# Fitting a nanobody to a glutaredoxin family protein

How does a flexible loop grip a surface that mixes greasy side chains, charges and exposed backbone? The site on this glutaredoxin family protein, where a helix runs beside a strand, poses that problem: any polar group the binder buries needs a partner to replace the water it loses.

Target: MPNITLTLIGKPSCHLCDDARLVVNDVVAQLHSADSPAIDPGVSRLIVRELSIETDRALFDEYWEQIPVLLINGKVHNFWRIDPVRLTNSLKELL

Starting nanobody: QVQLQESGGGLVQAGGSLRVSCAASGRTLSRFVLAWFRQAPGKEREFLAAMDSDGNADYGDSVRGRFTISRDYAKNSVDLQLDGLRPEDTAVYYCAARPPVYEGYLASYFMYWGQGTQVTVSS

The predicted pose of the binder on its target:
């Protein structure tokens, strides 16, 4: 199974970014629970990265009006709000 | 639904040792990274140690060689042995948990936190 990289682009002191992180965390925690065998830790690599527009000029230029941004394998999945059901379904298709 | 409970804090003289413990309940966290942080008044939360689901440990630079993390997967618990304690180790010590999907140990990655246990090191 190929790696799945979630990239959350935001900035420090950003309430919407904090809310988006909570949704991502809940989704990934559910996928890693004993009640959800969809991810096999031995062969499937789900990775979450956080990047900041405050430390990357290209991210600022591209996304400053749209943060938080969630990318899945480099493609925009959501701007500002994340639907946990839609995110879960997208990840399950890639697993 | 997940609850983390720390215990074992207290007062100890400089050079002494203390063991803090954390028990998790409500969900099996065997696949999660369990970690210890601390926070002194007026300071940011500081990463101390973490252990992943495979038993690999990582330590913050300020405590490497002095603190030892251990984990009991069957009891769903994590301990931190604090040796060579100094007055600057005085802080509230927190147990925390995150899924194994992040690189690194920023406090914002951790979604479950205990209430903390006070460790006070007198000179």
């Amino acid at each position: 199974m190929p790696n799945i990289t979630l990239t959350l682009i935001g900035k420090p002191s950003c309430h919407l970014c904090d809310d988006a992180r909570l949704v991502v965390n809940d989704v990934v925690a559910q996928l890693h629970s004993a009640d959800s065998p969809a991810i096999d830790p031995g062969v499937s690599r789900l990775i979450v990265r956080e990047l900041s527009i405050e430390t990357d000029r290209a991210l600022f230029d591209e996304y400053w009006e749209q943060i938080p941004v969630l990318l899945i394998n480099g493609k925009v999945h959501n701007f500002w709000r994340i639907d946990p059901v839609r995110l879960t379904n997208s990840l399950k298709e890639l697993l | 639904q997940v609850q983390l409970q720390e215990s074992g804090g207290g007062l100890v003289q400089a050079g002494g040792s203390l063991r803090v413990s954390c028990a998790a309940s409500g969900r099996t966290l065997s696949r999660f990274v369990l970690a210890w942080f601390r926070q002194a008044p007026g300071k940011e939360r500081e990463f101390l140690a973490a252990m992943d689901s495979d038993g690999n440990a990582d330590y913050g630079d300020s405590v490497r060689g002095r603190f030892t993390i251990s984990r009991d997967y069957a009891k769903n618990s994590v301990d931190l042995q604090l040796d060579g304690l100094r007055p600057e180790d005085t802080a509230v010590y927190y147990c925390a948990a995150r899924p194994p999907v992040y690189e690194g140990y920023l406090a914002s990655y951790f979604m479950y936190w205990g209430q903390g246990t006070q460790v006070t090191v007198s000179s």

All structures and outcomes here come from computational prediction, and none is measured. Numbering is sequential along each chain, without an antibody scheme. The target's helical residues include R21, V24, N25, V28 and H32, while L46 through E50 form a strand. Substitutions are always in the binder, where positions 27–34 belong to CDR1 and 99–111 to CDR3. Each trial modifies the incumbent, the best design so far.

## Trial 1

We begin with S30R/V101M/S108W. Binder S30 has no stable contact, V101 touches target V28, L46 and V48, and S108 touches target R21. The variant is annotated as affinity-enhancing in prediction and becomes the incumbent.

The binder repositions. W108 lies against target L8, R21, V24, N25 and E50, hydrogen bonding to E50 and, through backbone, to N25. M101 keeps a backbone bond to target V48, E103 adds another, and R30 stays free. The broad indole plausibly fills space that serine cannot, though its contribution is not isolated.

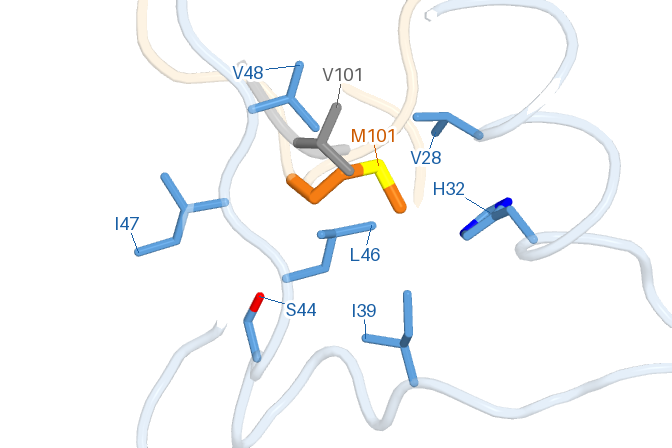
V101M near target V28, H32 and L46, with the old side chain gray, the new one orange and target residues blue. Each close-up shows one of several predicted models, with close polar atoms joined by dashes; only those that persist from model to model count as bonds in the text.

## Trial 2

Next is P99L/Y102K/Y109D. Binder P99 grazes target H32, Y102 hydrogen bonds to target N25 and covers V28 and V48, and Y109 bonds to the target's E50 backbone. Scoring suggests much poorer binding.

No reliable complex emerges, so explanations are tentative. Lysine would bring charge to a greasy patch, and aspartate could repel target E50.

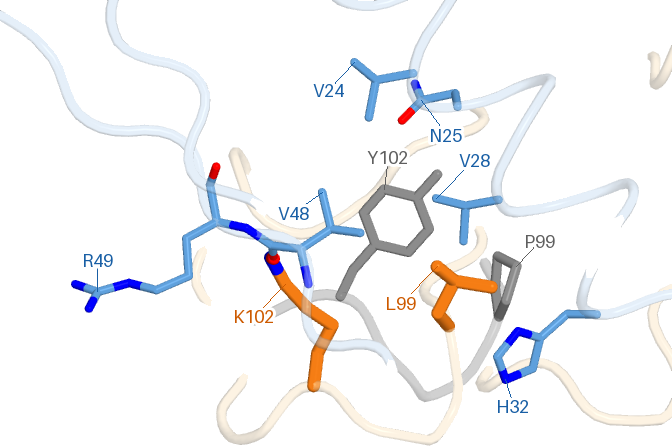
Y102K and P99L with target N25, V28, H32 and V48.

## Trial 3

P99R/P100D/Y109T replaces two binder prolines that skim target H32, and the tyrosine bonded to target E50. In silico, affinity declines sharply relative to the incumbent.

The model cannot place this binder confidently. Proline restricts backbone rotation, so losing both may loosen CDR3, while threonine lacks tyrosine's reach.

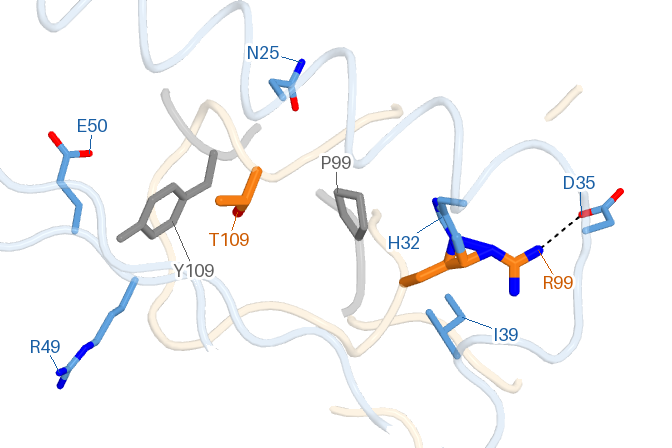
P99R and Y109T with target H32, R49 and E50.

## Trial 4

In P100W/E103D/L106I, binder P100 and L106 only brush target H32 and E50, respectively. E103 has a backbone bond to target V48 and a salt bridge to R49. The prediction labels the variant strongly affinity-lowering.

Its placement is uncertain. Aspartate keeps the charge but may be too short for the bridge, and tryptophan could crowd the loop.

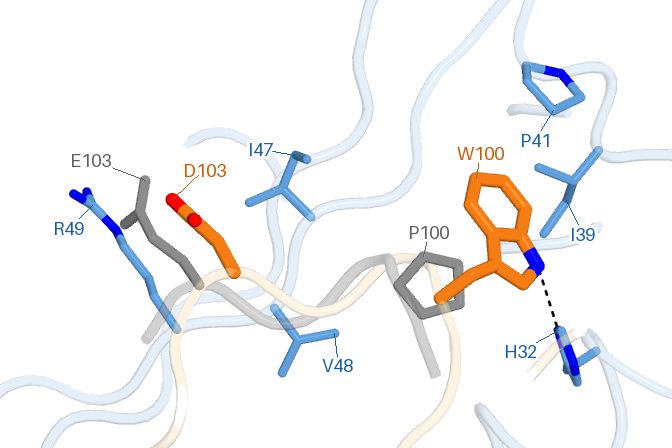
P100W and E103D with target H32, V48 and R49.

## Trial 5

F32Y/L34M alters binder F32, which rests against target H32, and L34, which has no lasting contact. Scoring suggests essentially unchanged binding, and the incumbent stays.

Y32 keeps the histidine contact, and M34 stays off the target. The added hydroxyl finds no partner across the interface, which fits the neutral result.

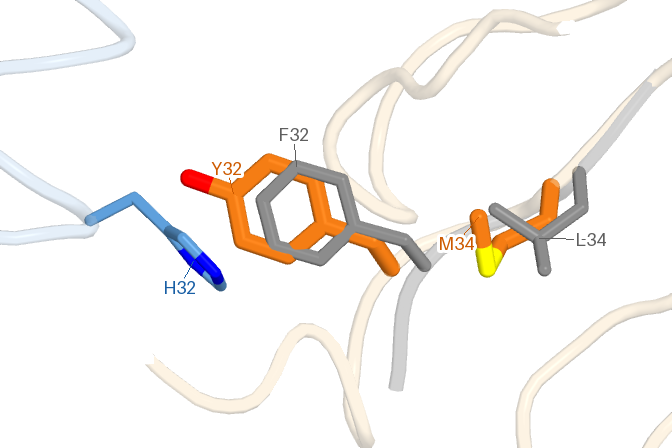
F32Y and L34M with target H32.

## Trial 6

Consider F32I/Y102F/E103K. Binder F32 touches target H32, Y102 bonds to target N25, and E103 pairs with target R49. Computed affinity falls far below the incumbent's.

In a shifted complex, I32 loses contact. F102 still covers target V28 and V48 but has no hydroxyl for N25. K103 keeps the backbone bond and touches target I47, without the salt bridge. Greasy contact and backbone pairing apparently cannot compensate for these combined losses.

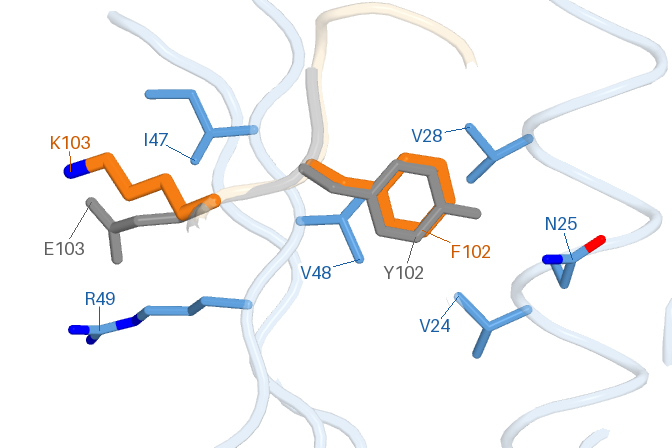
Y102F and E103K with target N25, V28, V48 and R49.

## Trial 7

Y102H/E103P/Y109S changes the binder residues that hydrogen bond to target N25, V48 and E50, respectively. The variant is predicted to be strongly affinity-lowering.

No dependable binding mode appears. Proline has no amide hydrogen to offer a strand, and both tyrosine replacements are shorter, so several bonds may fail together.

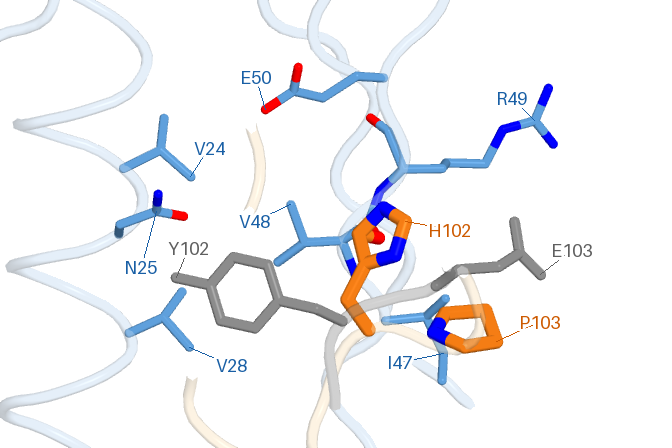
Y102H and E103P with target N25, V48 and R49.

## Trial 8

F32Y/M101V/A107E/M111S includes a return to the original valine. Binder F32 touches target H32, M101 touches target V28, H32 and L46, and M111 touches target N25; A107 has no steady partner. Scoring suggests better binding, and this variant becomes the incumbent.

V101 contacts target H32, L46 and V48, keeping its backbone bond. Y32, E107 and S111 make no stable contacts. Valine's preference for extended backbone may suit strand pairing, but the contacts do not clearly explain the gain.

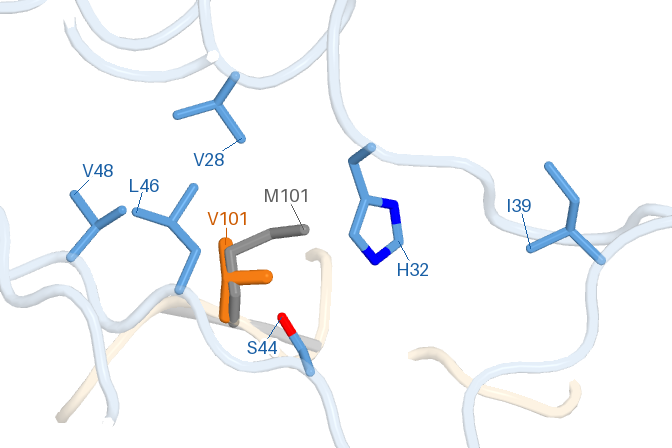
M101V with target H32, L46 and V48.

## Trial 9

P99K/Y102L/E103D changes binder P99, now clear of the target, along with Y102, on target N25, V28 and V48, and E103, bridged to target R49. In silico, affinity drops steeply.

The docking is unresolved. Leucine is hydrophobic but cannot make tyrosine's hydrogen bond, and aspartate again shortens the acid's reach.

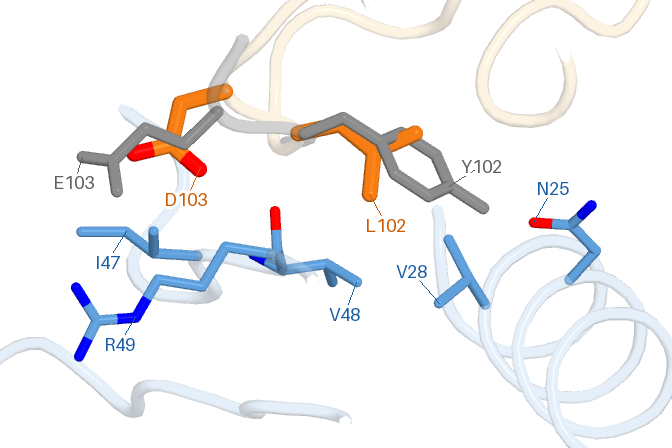
Y102L and E103D, laid onto the earlier design's pose, with target N25, V28 and R49.

## Trial 10

In R31K/Y102F/Y109K, binder R31 starts with a salt bridge to target D40, while the tyrosines bond to target N25 and E50. The computed annotation is strongly affinity-lowering.

No convincing complex forms. Lysine preserves the charge at 31 but not arginine's geometry, and both phenolic hydroxyls disappear. Even conservative-looking changes may remove specific bonds.

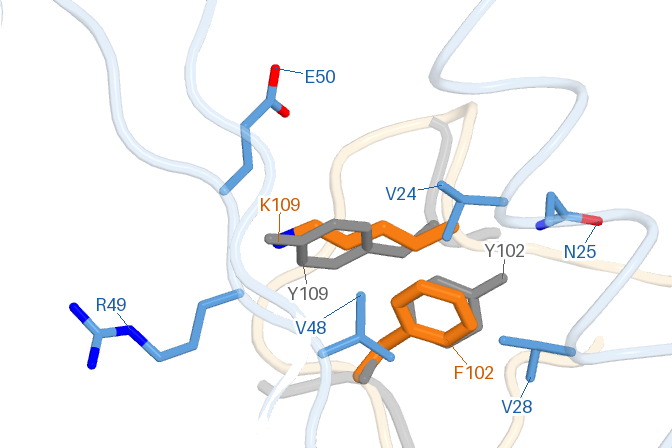
Y102F and Y109K with target N25, V28 and E50.

## Trial 11

R31G/L106Y/W108S/Y109H alters binder R31, paired with target D40, and L106, W108 and Y109, which all meet target E50. W108 also spans target L8, R21, V24 and N25. Scoring suggests far poorer binding.

The binder moves. G31, S108 and H109 merely skim the target, Y106 disengages, and E103 loses its backbone bond to target V48. Removing the indole probably leaves its broad patch unfilled, although the other substitutions may contribute.

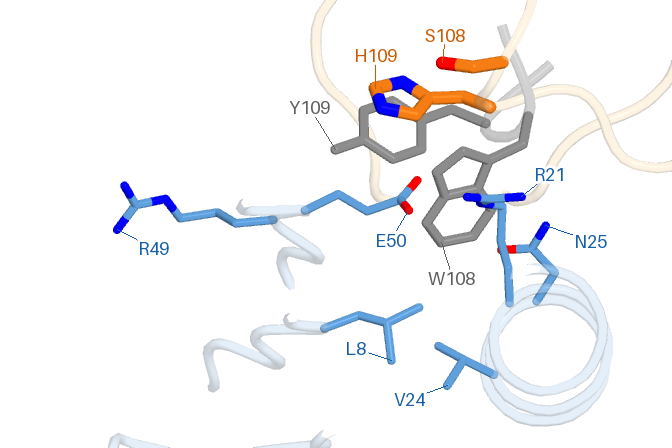
W108S and Y109H with target R21, V24, N25 and E50.

## Trial 12

T28N/R31D/P100V/Y102V changes binder T28 and P100, neither in steady contact, plus R31, paired with target D40, and Y102, bonded to target N25. Modelled affinity declines greatly relative to the incumbent.

The complex is too uncertain to read. Aspartate at 31 would face a like charge, and valine at 102 offers neither ring nor hydroxyl.

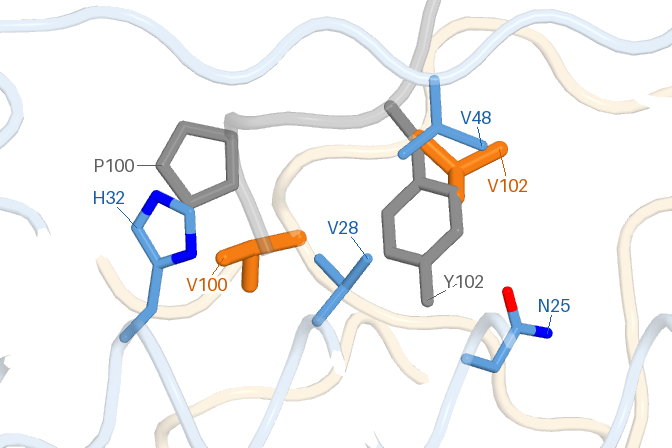
Y102V and P100V with target N25, V28, H32 and V48.

## Trial 13

R31I/Y109W replaces the binder's partners for target D40 and the E50 backbone. The variant is annotated as strongly affinity-lowering in prediction.

I31 touches target A29, and W109 hydrogen bonds to target N25 and E50. However, the binder settles differently, and E103 loses both its backbone bond to target V48 and its bridge to R49. The new bonds seem a poor exchange for strand pairing and salt bridges.

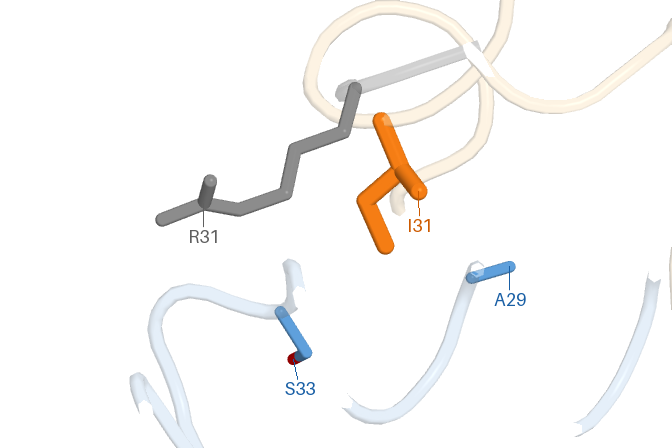
R31I, with the old binder laid onto the new pose, near target A29 and S33.

## Trial 14

V101A/E103I changes both binder residues that pair with the backbone of target V48. V101 also touches target H32 and L46, and E103 touches I47 and bridges to R49. Scoring suggests poorer binding.

Both backbone bonds survive, but A101 otherwise touches only target L46, and I103 only I47. The salt bridges to target R49 and D40 both vanish. Retained strand pairing may limit the damage, though it does not prevent the large predicted loss in trial 6.

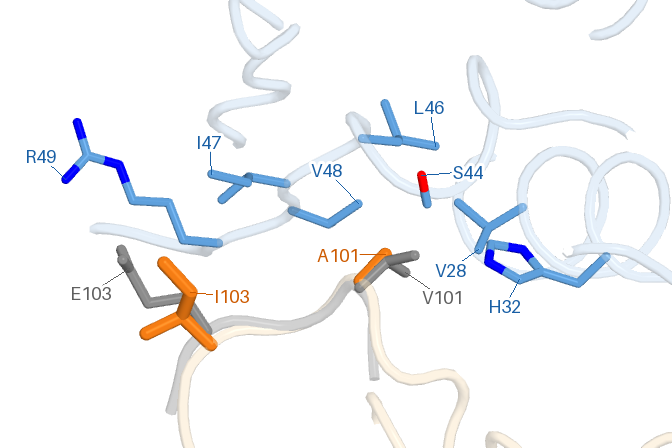
V101A and E103I with target L46, I47, V48 and R49.

## Trial 15

In T28G/Y102V/L106F/W108L, binder T28 has no stable partner and L106 touches target E50. Y102 and W108 both bond to target N25 and cover neighboring hydrophobic residues. In silico, affinity falls far short of the incumbent's.

No trustworthy arrangement is found. The aliphatic replacements at 102 and 108 probably cover less surface, and their side chains cannot hydrogen bond.

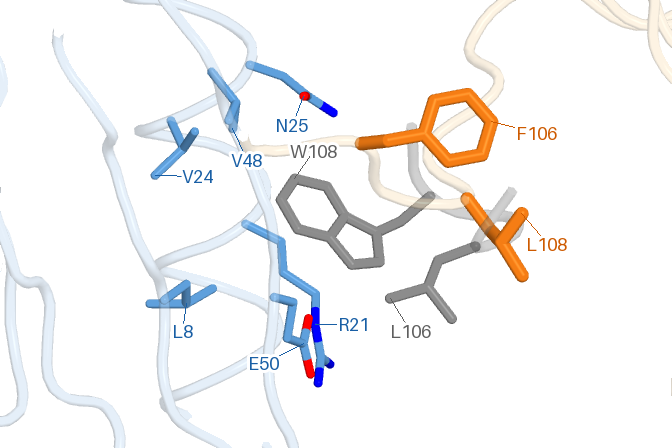
W108L and L106F, laid onto the earlier design's pose, with target R21, V24 and E50.

## Trial 16

Y32I/Y102W changes binder Y32, currently without steady contact, and Y102, which touches target N25, V28 and V48. The prediction marks it as strongly affinity-lowering.

The model settles on no clear complex. Tryptophan is aromatic and donates a hydrogen bond, but its shape may not fit here. Isoleucine at 32, also present in trial 6, could share responsibility.

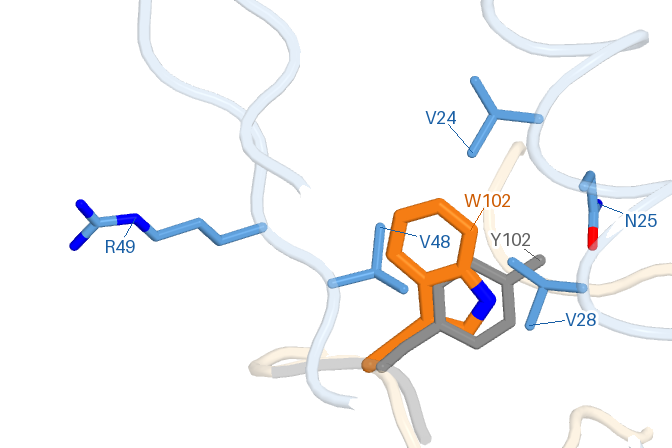
Y102W with target N25, V28 and V48.

## Trial 17

R27L/L34M changes two binder CDR1 residues with no lasting target contact. Scoring suggests better binding, and the variant becomes the incumbent.

Neither new residue engages the target. Binder R31, however, gains packing and hydrogen bonds with target H32, while V101 loses touch with that histidine. An indirect adjustment of CDR1 is plausible. L34M also appears in neutral trial 5, but the different background prevents crediting R27L alone.

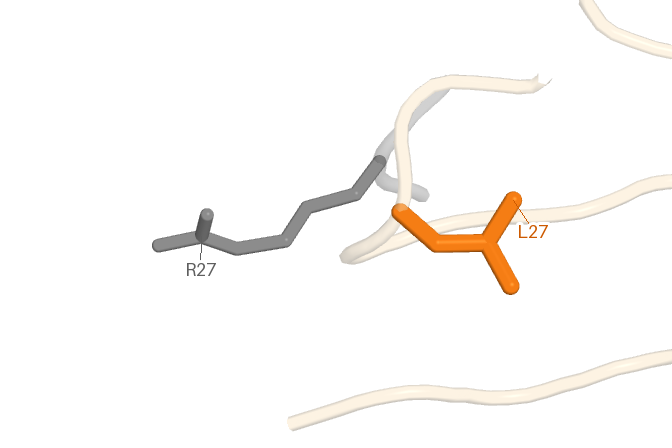
R27L, with no target residue close enough to be drawn.

## Trial 18

P100D/Y109D replaces binder P100, now against target P41, and Y109, bonded to the target's E50 backbone. Computed affinity declines sharply relative to the incumbent.

The binder's position is undetermined. The new carboxylates could be repelled by target D40 and E50, and the loop loses a proline's stiffness.

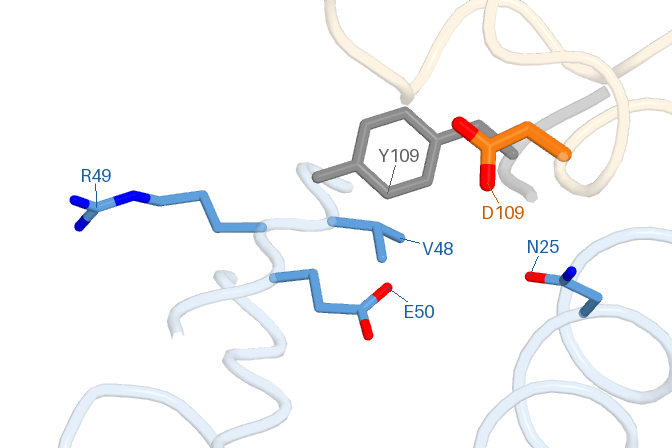
Y109D with target N25, R49 and E50.

## Trial 19

Take R31G/P99S/V101Y/W108R. Binder R31 holds target H32 and D40, P99 touches target V28 and H32, V101 sits among target I39, L46 and V48, and W108 covers the patch around target V24. The variant is predicted to be strongly affinity-lowering.

No credible complex results. Glycine removes a salt bridge, tyrosine may overfill valine's space, and arginine would put positive charge near target R21.

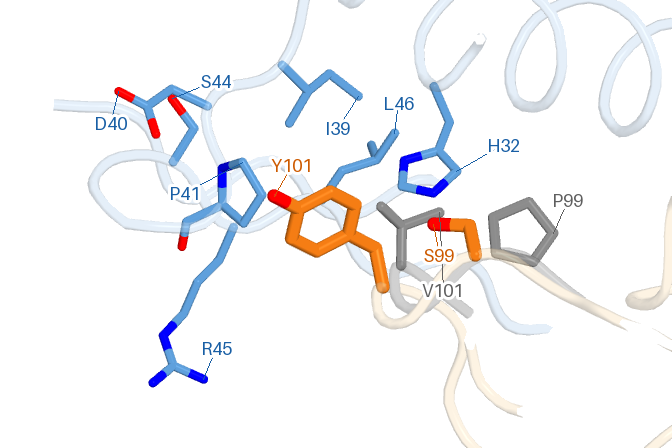
V101Y and P99S with target H32, I39 and L46.

## What this target wants

The best design comes from trial 17. It has a confidently modelled interface and far better predicted binding than the start. Relative to that start it carries R27L/S30R/F32Y/L34M/A107E/S108W/M111S, accumulated in trials 1, 8 and 17.

Final nanobody: QVQLQESGGGLVQAGGSLRVSCAASGLTLRRYVMAWFRQAPGKEREFLAAMDSDGNADYGDSVRGRFTISRDYAKNSVDLQLDGLRPEDTAVYYCAARPPVYEGYLEWYFSYWGQGTQVTVSS

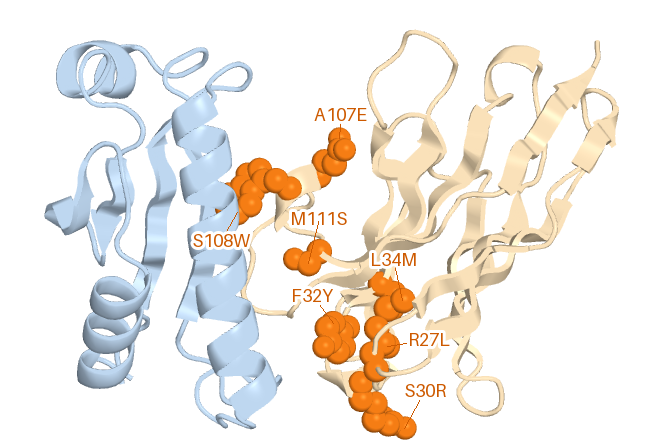
The final complex, with the target pale blue, the binder pale orange and side chains that differ from the start as orange spheres.

The predictions favor a CDR3 that pairs with the target strand at V48 through the backbone of binder positions 101 and 103. Position 101 suits a moderately sized hydrophobic residue, valine or methionine, beside target L46. Position 103 suits glutamate, long enough to reach target R49.

Along the helix, they favor binder Y102, with its ring over target V28 and V48 and its hydroxyl available to N25, and W108, spreading across target L8, R21, V24, N25 and E50. Binder Y109 bonds to the target's E50 backbone, R31 engages target H32 and D40, and prolines 99 and 100 probably brace the loop.

The predictions disfavor shrinking W108, replacing Y102 or Y109 even with other aromatics, removing the charges at 31 and 103, and exchanging the prolines. Because every trial combines substitutions, these preferences are inferences from recurring patterns, and whether any design really binds remains unknown.